Biochemist: The target is a YdhG-like domain-containing protein.

Target sequence: MNIKKPTTINEYIGSFPNDVQEILEEIRMTIQKAAPDAKEKISYSMPAFDQNGIVVYFAAFKNHIGLYALPSGHETFKEELSKYKSGKGSVQFPLNEPMPFALITKIVKFRVKENLEKKVKI

Starting minibinder: MKEIVRKLQRVYDFLVMAMFRPVKRLSQKDLKAFAKVVYEGQKALKEYPDADPDDREEAENLIEEILWFLVVFNGVEAFERELRKQ

Computed backbone of the complex, before any changes:
């Protein structure tokens, strides 16, 4: 069976159970507030926000949310991220725990600033 | 189990970093290497059901995300073909 790729974040979120949809919407709104000038899009079949380049991706998996914000975003906040499983440019937030919206806000704002500083230096 | 988690983590980190660059397709060399690591992880989960639950969960989560990224980068058919060669 072919799975249809989402074309909007609304379509992506709608493919999940209601409790996961609520979490995804809260993450989306948190990112929108942190990056009010970023554009929503789908990239690699998952939600992304773009402001002078990708700011962040996020996606839902069976038991966690994946957040992807480059190594610079994750290294800057590594103490606050230390309780989560993480890799280079990635972190897993368990669905059975509260989402760390304040931390997500900090990461997104840092990534926007980083992208804008890149544009200025051109 | 810890060793296979480390191998899975390296594959995962490579794929995550690739999302931030233009990516058309993974090379066949990369597909072969990644398929081998996924196969080893799946085999370890089957062979060691009593291994550390945290390590098992981490391996399961990494395999899930790796398979997802391989689909979005190169398509399921190409990756499954390489996995069957294992």
């Amino acid at each position: 069976m072919n799975i249809k790729k989402p074309t909007t974040i609304n379509e992506y979120i709608g493919s999940f159970p209601n409790d996961v949809q609520e979490i995804l919407e809260e993450i989306r709104m948190t990112i929108q507030k942190a990056a009010p000038d970023a554009k929503e899009k789908i990239s690699y079949s998952m939600p992304a926000f773009d402001q002078n380049g990708i700011v962040v991706y996020f996606a839902a998996f069976k038991n966690h949310i994946g957040l992807y914000a480059l190594p610079s975003g994750h290294e800057t906040f590594k103490e606050e991220l230390s309780k989560y499983k993480s890799g280079k440019g990635s972190v897993q937030f368990p669905l059975n725990e509260p989402m760390p919206f304040a931390l997500i806000t900090k990461i997104v704002k840092f990534r926007v600033k980083e992208n804008l500083e890149k544009k200025v230096k051109i | 189990m810890k060793e296979i988690v480390r191998k899975l983590q390296r594959v995962y980190d490579f794929l995550v970093m690739a999302m931030f660059r233009p990516v058309k397709r993974l090379s066949q060399k990369d597909l072969k290497a990644f398929a081998k690591v996924v196969y080893e992880g799946q085999k370890a989960l089957k062979e060691y059901p009593d291994a550390d639950p945290d390590d098992r969960e981490e391996a399961e989560n990494l395999i899930e995300e790796i398979l997802w990224f391989l689909v979005v980068f190169n398509g399921v058919e190409a990756f499954e073909r390489e996995l069957r060669k294992q």

Structural biologist: All structures and binding outcomes here are computed predictions, not measurements.

Biochemist: Would F69V be a step backward for this binder?

Structural biologist: Yes, predicted binding worsens sharply. Phe69, on the binder's third helix, rests against target Met46 and Tyr68. With valine, the binder cannot be placed reliably, so its contacts are unknown. Valine may be too short to cover that hydrophobic patch.

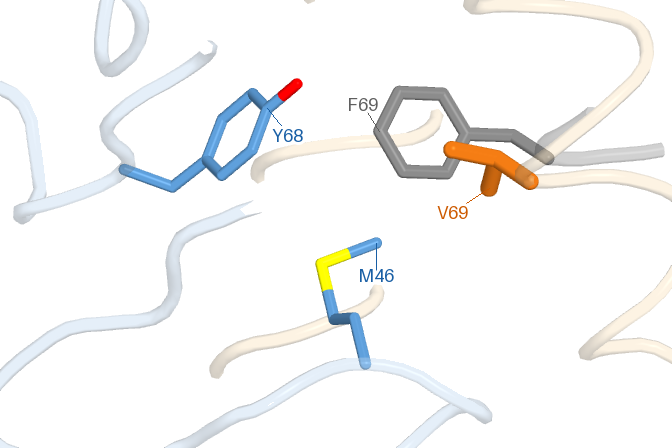
F69V beside target Met46 and Tyr68, with the old side chain gray, the new one orange and target residues blue. The close-ups each come from a single predicted structure, whose polar contacts are dashed; the description keeps to bonds found in a majority of the models.

Biochemist: Characterise the binding outcome of M19Y.

Structural biologist: Severely impaired binding is predicted. Met19, on the binder's first helix, nestles among target Tyr44, Met46, Tyr57 and Tyr68, and its backbone hydrogen-bonds to Tyr57. The mutant has no trustworthy bound arrangement. A flexible thioether probably fits among those rings where a broad, rigid tyrosine cannot.

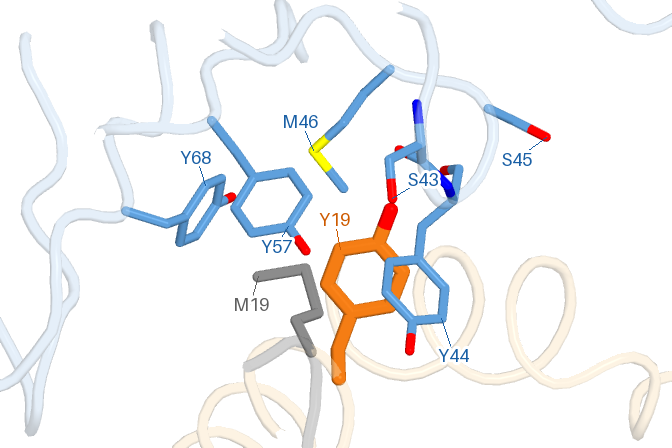
M19Y laid onto the earlier pose, with target Tyr44, Met46, Tyr57 and Tyr68.

Biochemist: True or false: E64M strengthens binding to the target.

Structural biologist: False; modelled binding gets weaker. Glu64, on the binder's third helix, lies against target Phe61 and Lys62 and hydrogen-bonds to the Lys62 backbone. Methionine lacks the carboxylate and makes no lasting contact. Neighbouring binder Glu65 also loses its hydrogen bond to target Tyr68.

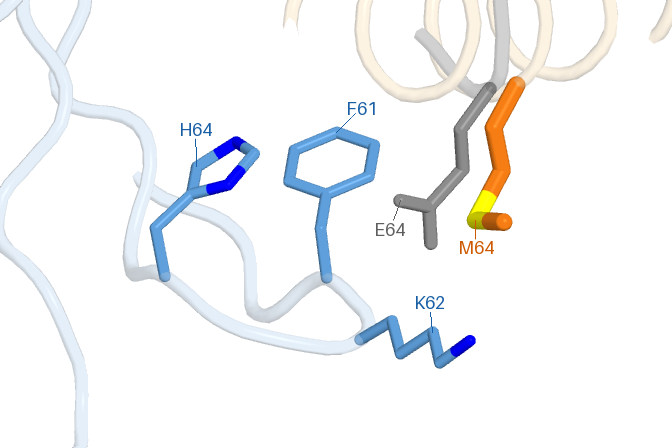
E64M with target Phe61, Lys62 and His64.

Biochemist: Does the D13N mutant lose or gain affinity relative to the incumbent?

Structural biologist: It loses a great deal of predicted affinity. Asp13, on the binder's first helix, touches target Gly87 and Lys88 and hydrogen-bonds to the Lys88 backbone. The mutant complex is too uncertain to interpret. Since asparagine is similar in size, this loop may need the charged carboxylate.

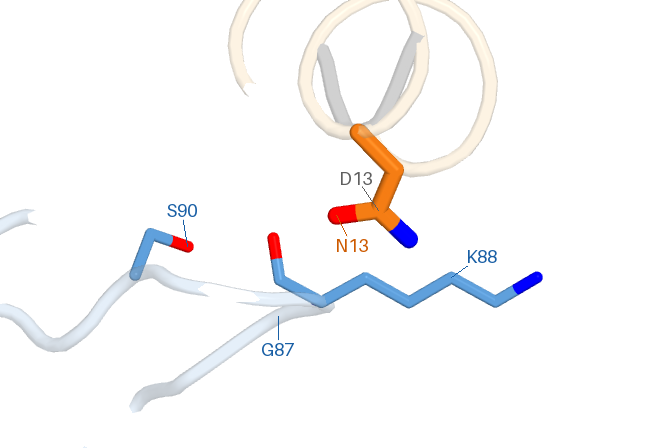
D13N laid onto the earlier pose, with target Gly87, Lys88 and Ser90.

Biochemist: Say whether W68Y hurts or helps binding.

Structural biologist: It helps in the prediction, and this mutant becomes the incumbent. On the binder's third helix, Trp68 contacts target Ser45 and Phe61. Tyrosine keeps Phe61, adds target Ile3 and Met46, and hydrogen-bonds to the backbone of target Tyr44 and Ser45. The smaller ring seems to preserve hydrophobic contact while bringing a hydroxyl to the loop.

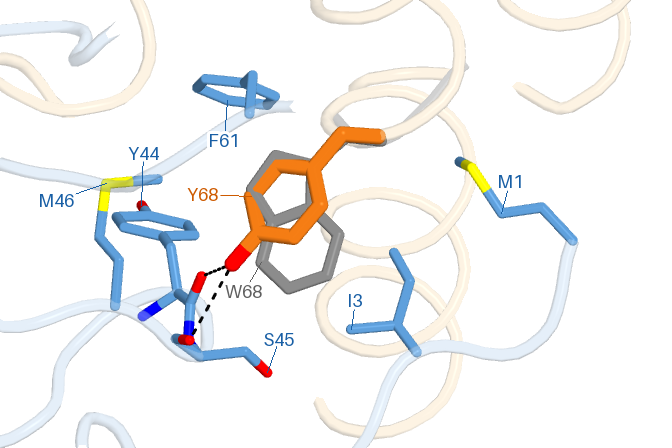
W68Y with target Ile3, Tyr44, Ser45, Met46 and Phe61.

Biochemist: With W68Y in place, would M19Y strengthen the binder's grip?

Structural biologist: No, it greatly weakens the predicted grip. Binder Met19 still occupies the target's tyrosine-lined pocket in the incumbent, and the mutation again leaves the binder's placement uncertain. The gain from W68Y apparently cannot offset a poor fit here.

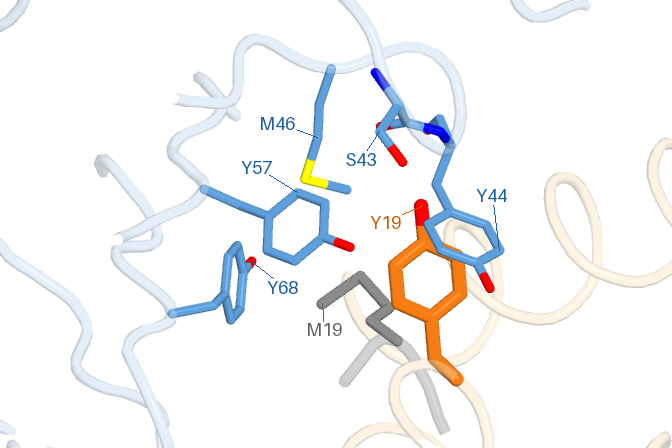
M19Y overlaid on the incumbent's pose, with target Tyr44, Met46, Tyr57 and Tyr68.

Biochemist: Would A18L be a step backward?

Structural biologist: Yes, computed binding worsens greatly. On the binder's first helix, both alanine and leucine only graze target Tyr44. Elsewhere, binder Glu58 loses its salt bridge to target Lys85, and binder Tyr68 loses touch with target Ile3. Extra bulk may shift the helices, but the local contacts do not explain the drop.

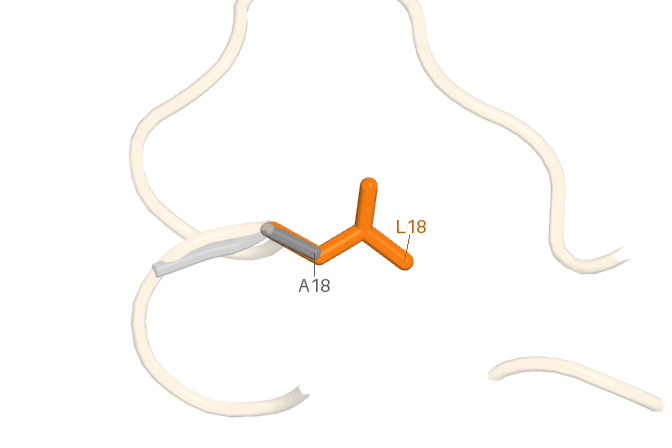
A18L, with no target residue close enough to draw.

Biochemist: Characterise the binding outcome of L62S.

Structural biologist: Improved binding is predicted, so L62S joins W68Y in the incumbent. Leu62, on the binder's third helix, just brushes target Gln92, and serine has no consistent target contact. However, binder Val16 now meets target Gly89, and the backbone of binder Val23 hydrogen-bonds to target Tyr44. A smaller side chain may let the binder settle differently.

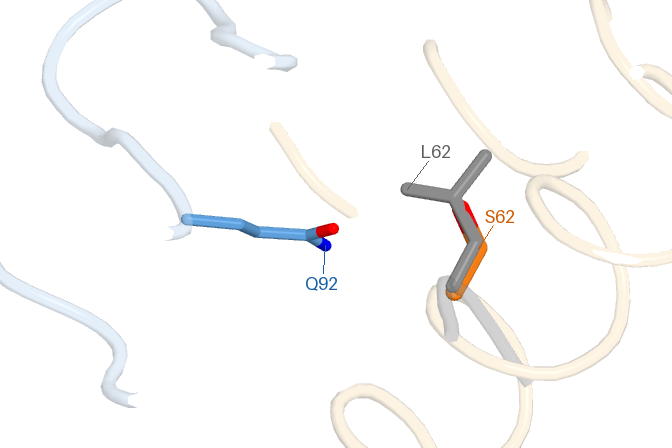
L62S with target Gln92.

Biochemist: True or false: F69M strengthens binding.

Structural biologist: False; predicted binding gets weaker. Methionine keeps binder Phe69's contact with target Tyr68 but loses target Met46, and the salt bridge to target Lys85 passes from binder Glu58 to Glu57. Together with F69V, this suggests that hydrophobicity is not enough and the patch prefers a broad ring.

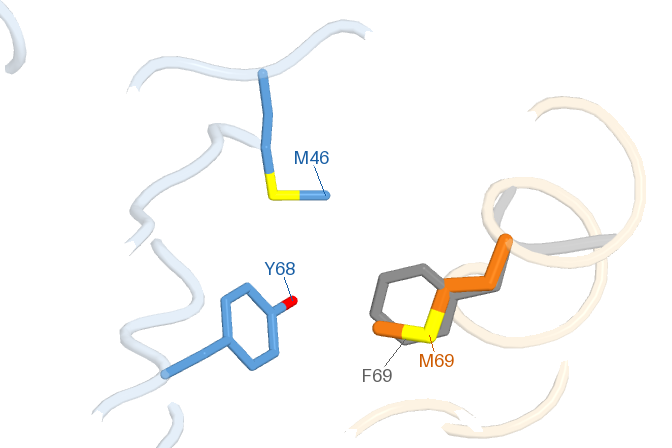
F69M with target Met46 and Tyr68.

Biochemist: Does F73R lose or gain affinity against the incumbent?

Structural biologist: It loses predicted affinity. Phe73, on the binder's third helix, leans on target Tyr44. Arginine keeps that contact and adds a hydrogen bond, but the bond from binder Val23's backbone to the same tyrosine disappears. Trading one hydrogen bond for another may not repay the loss of an aromatic partner.

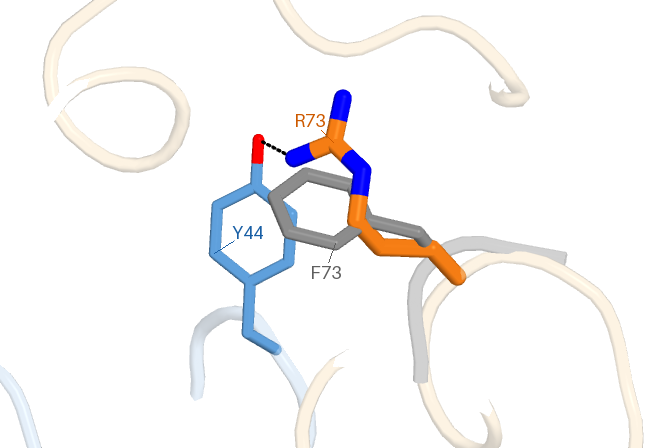
F73R with target Tyr44.

Biochemist: Say whether F20K hurts or helps.

Structural biologist: It badly hurts modelled binding. Phe20, on the binder's first helix, sits among target Ile54, Tyr57, Tyr68, Ala69 and Leu70. With lysine, no dependable complex emerges. Burying a charge in this largely nonpolar pocket is probably costly, as is removing the ring that fills it.

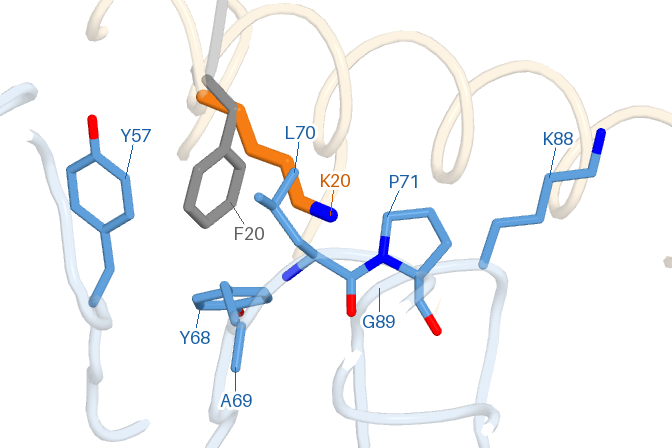
F20K laid onto the earlier pose, with target Tyr57, Tyr68, Ala69 and Leu70.

Biochemist: Would E65L strengthen how the binder grips the target?

Structural biologist: No, it weakens the predicted grip. Glu65, on the binder's third helix, touches target Phe61 and His64 and hydrogen-bonds to target His64, Tyr68 and Gln92. Leucine retains the packing but cannot make those bonds. Binder Tyr12 also switches its hydrogen bond from target Ser90 to target Tyr68, and binder Asp13 lets go of target Lys88.

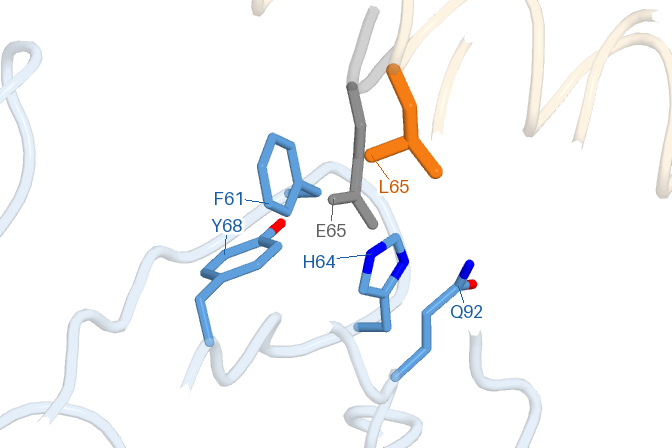
E65L with target Phe61, His64, Tyr68 and Gln92.

Biochemist: Would K24I be a step backward?

Structural biologist: Yes, binding is expected to worsen. Lys24, in a binder loop, hardly reaches target Tyr44. Isoleucine makes fuller contact, but binder Val23 loses its backbone hydrogen bond to that tyrosine. As with F73R, the new interaction may be worth less than the one displaced.

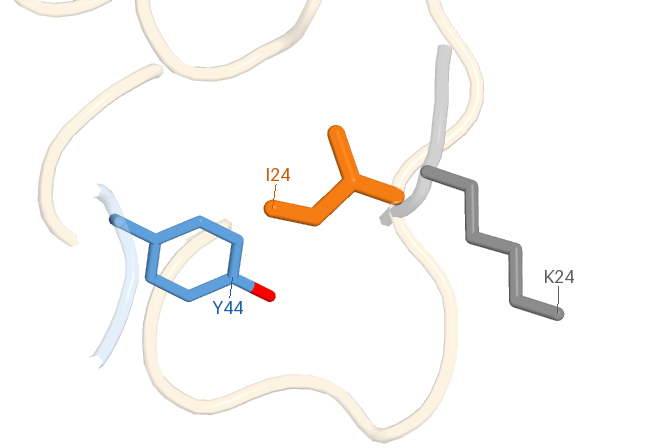
K24I with target Tyr44, the old binder laid onto the new pose.

Biochemist: Characterise the binding outcome of Y12H.

Structural biologist: Predicted binding improves, and the incumbent now carries Y12H with W68Y and L62S. Tyr12, on the binder's first helix, touches and hydrogen-bonds to target Ser90, whereas histidine only skims target Tyr68 and Ser90. Binder Pro22 gains contact with target Tyr44, and binder Glu65 with target Tyr68, while binder Glu64 stops packing against target Lys62. The smaller ring may let neighbours fit better, though the contacts give no clear explanation.

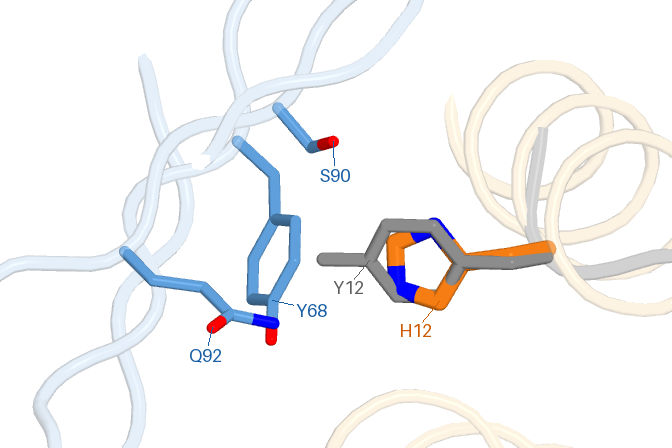
Y12H with target Tyr68, Ser90 and Gln92.

Biochemist: True or false: E65R strengthens binding.

Structural biologist: False; computed binding gets much weaker. Arginine still touches target Phe61 and His64 and bonds to Gln92, but loses glutamate's hydrogen bond to His64 and its whole hold on target Tyr68. Binder Phe20 also parts from target Ile54, binder Pro22 from target Tyr44, and binder Asn61 loses a hydrogen bond to target Gln92. Considering leucine too, the site seems to want a compact hydrogen-bond acceptor.

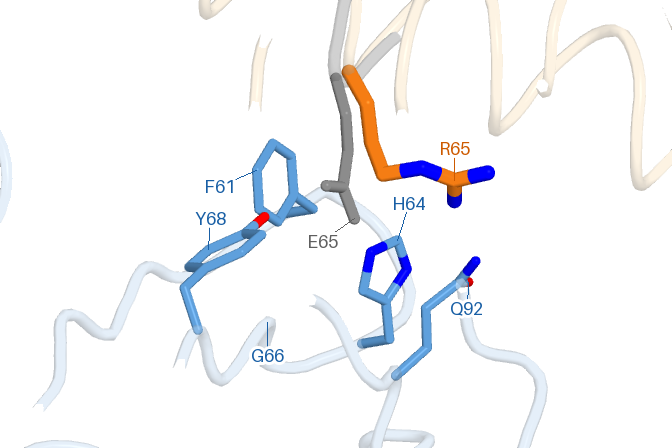
E65R with target Phe61, His64, Tyr68 and Gln92.

Biochemist: Does F79V lose or gain affinity relative to the incumbent?

Structural biologist: It gains predicted affinity and is carried forward. Neither phenylalanine nor valine at this position on the binder's fourth helix keeps in contact with the target. Binder Glu64 regains its packing against target Lys62, so the effect may be indirect, perhaps through how the helices sit together.

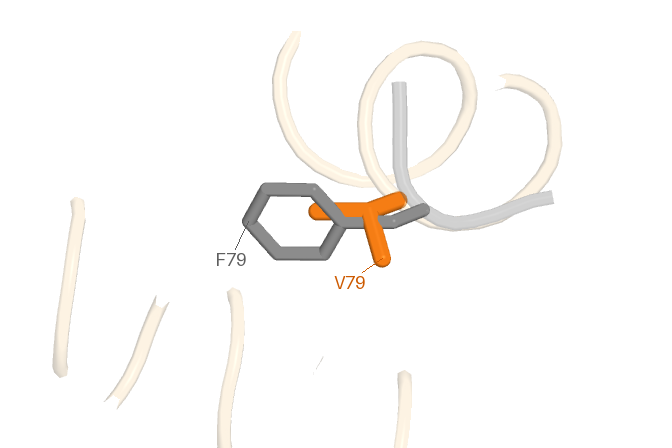
F79V, with no target residue near enough to show.

Biochemist: Say whether P22G hurts or helps.

Structural biologist: Neither; predicted binding is about the same, and the incumbent keeps proline. In this binder loop, Pro22 now only grazes target Tyr44, as does glycine. Such a marginal contact seems to depend little on proline's rigid ring.

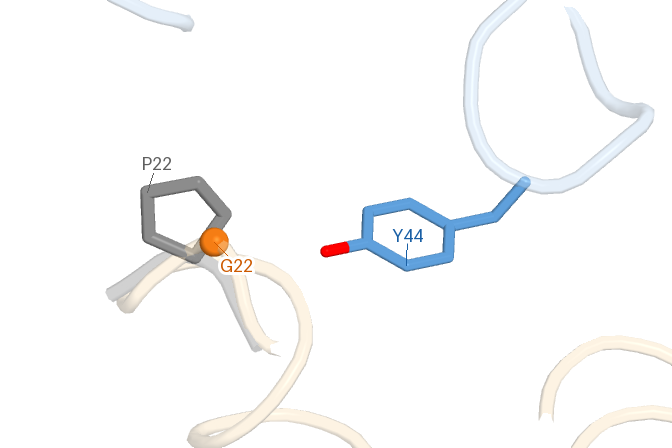
P22G with target Tyr44.

Biochemist: Which design is best overall?

Structural biologist: The one combining Y12H, L62S, W68Y and F79V. Its predicted binding is far better than the starting design's, and its interface is modelled with confidence.

Final sequence: MKEIVRKLQRVHDFLVMAMFRPVKRLSQKDLKAFAKVVYEGQKALKEYPDADPDDREEAENSIEEILYFLVVFNGVEAVERELRKQ

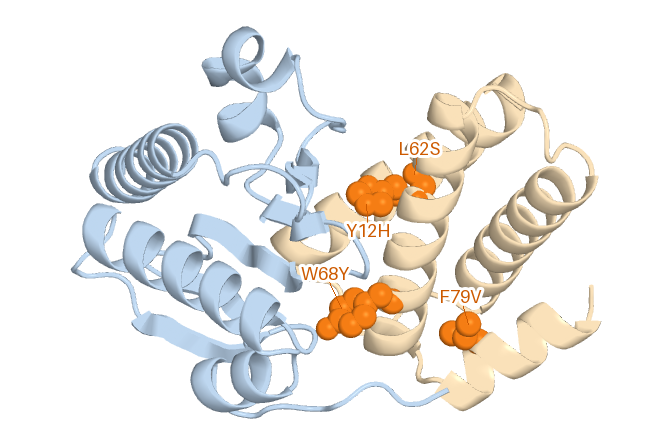
The final complex, with the target pale blue, the binder pale orange and side chains that differ from the start as orange spheres.

Biochemist: What does this target want from a binder?

Structural biologist: The predictions favor a hydrophobic centre around target Met46, Tyr57 and Tyr68, filled by the binder's flexible Met19 and aromatic Phe20 and Phe69. Beside it, they favor binder Phe73 against target Tyr44, and tyrosine over tryptophan at binder position 68, where it can hydrogen-bond to the target backbone.

Around that centre they favor binder carboxylates: Asp13 for the backbone of target Lys88, Glu64 for the backbone of target Lys62, and Glu65 for target His64, Tyr68 and Gln92. Smaller residues do better at binder positions 12, 62 and 79, where histidine, serine and valine make little or no direct contact.

On the binder, the predictions argue against added bulk at 18, tyrosine at 19, positive charge at 20, 65 or 73, losing the ring at 69, and neutralising those carboxylates, even with a change as small as D13N. They also disfavor new contacts with target Tyr44 that come at the cost of its hydrogen bond to the backbone of binder Val23.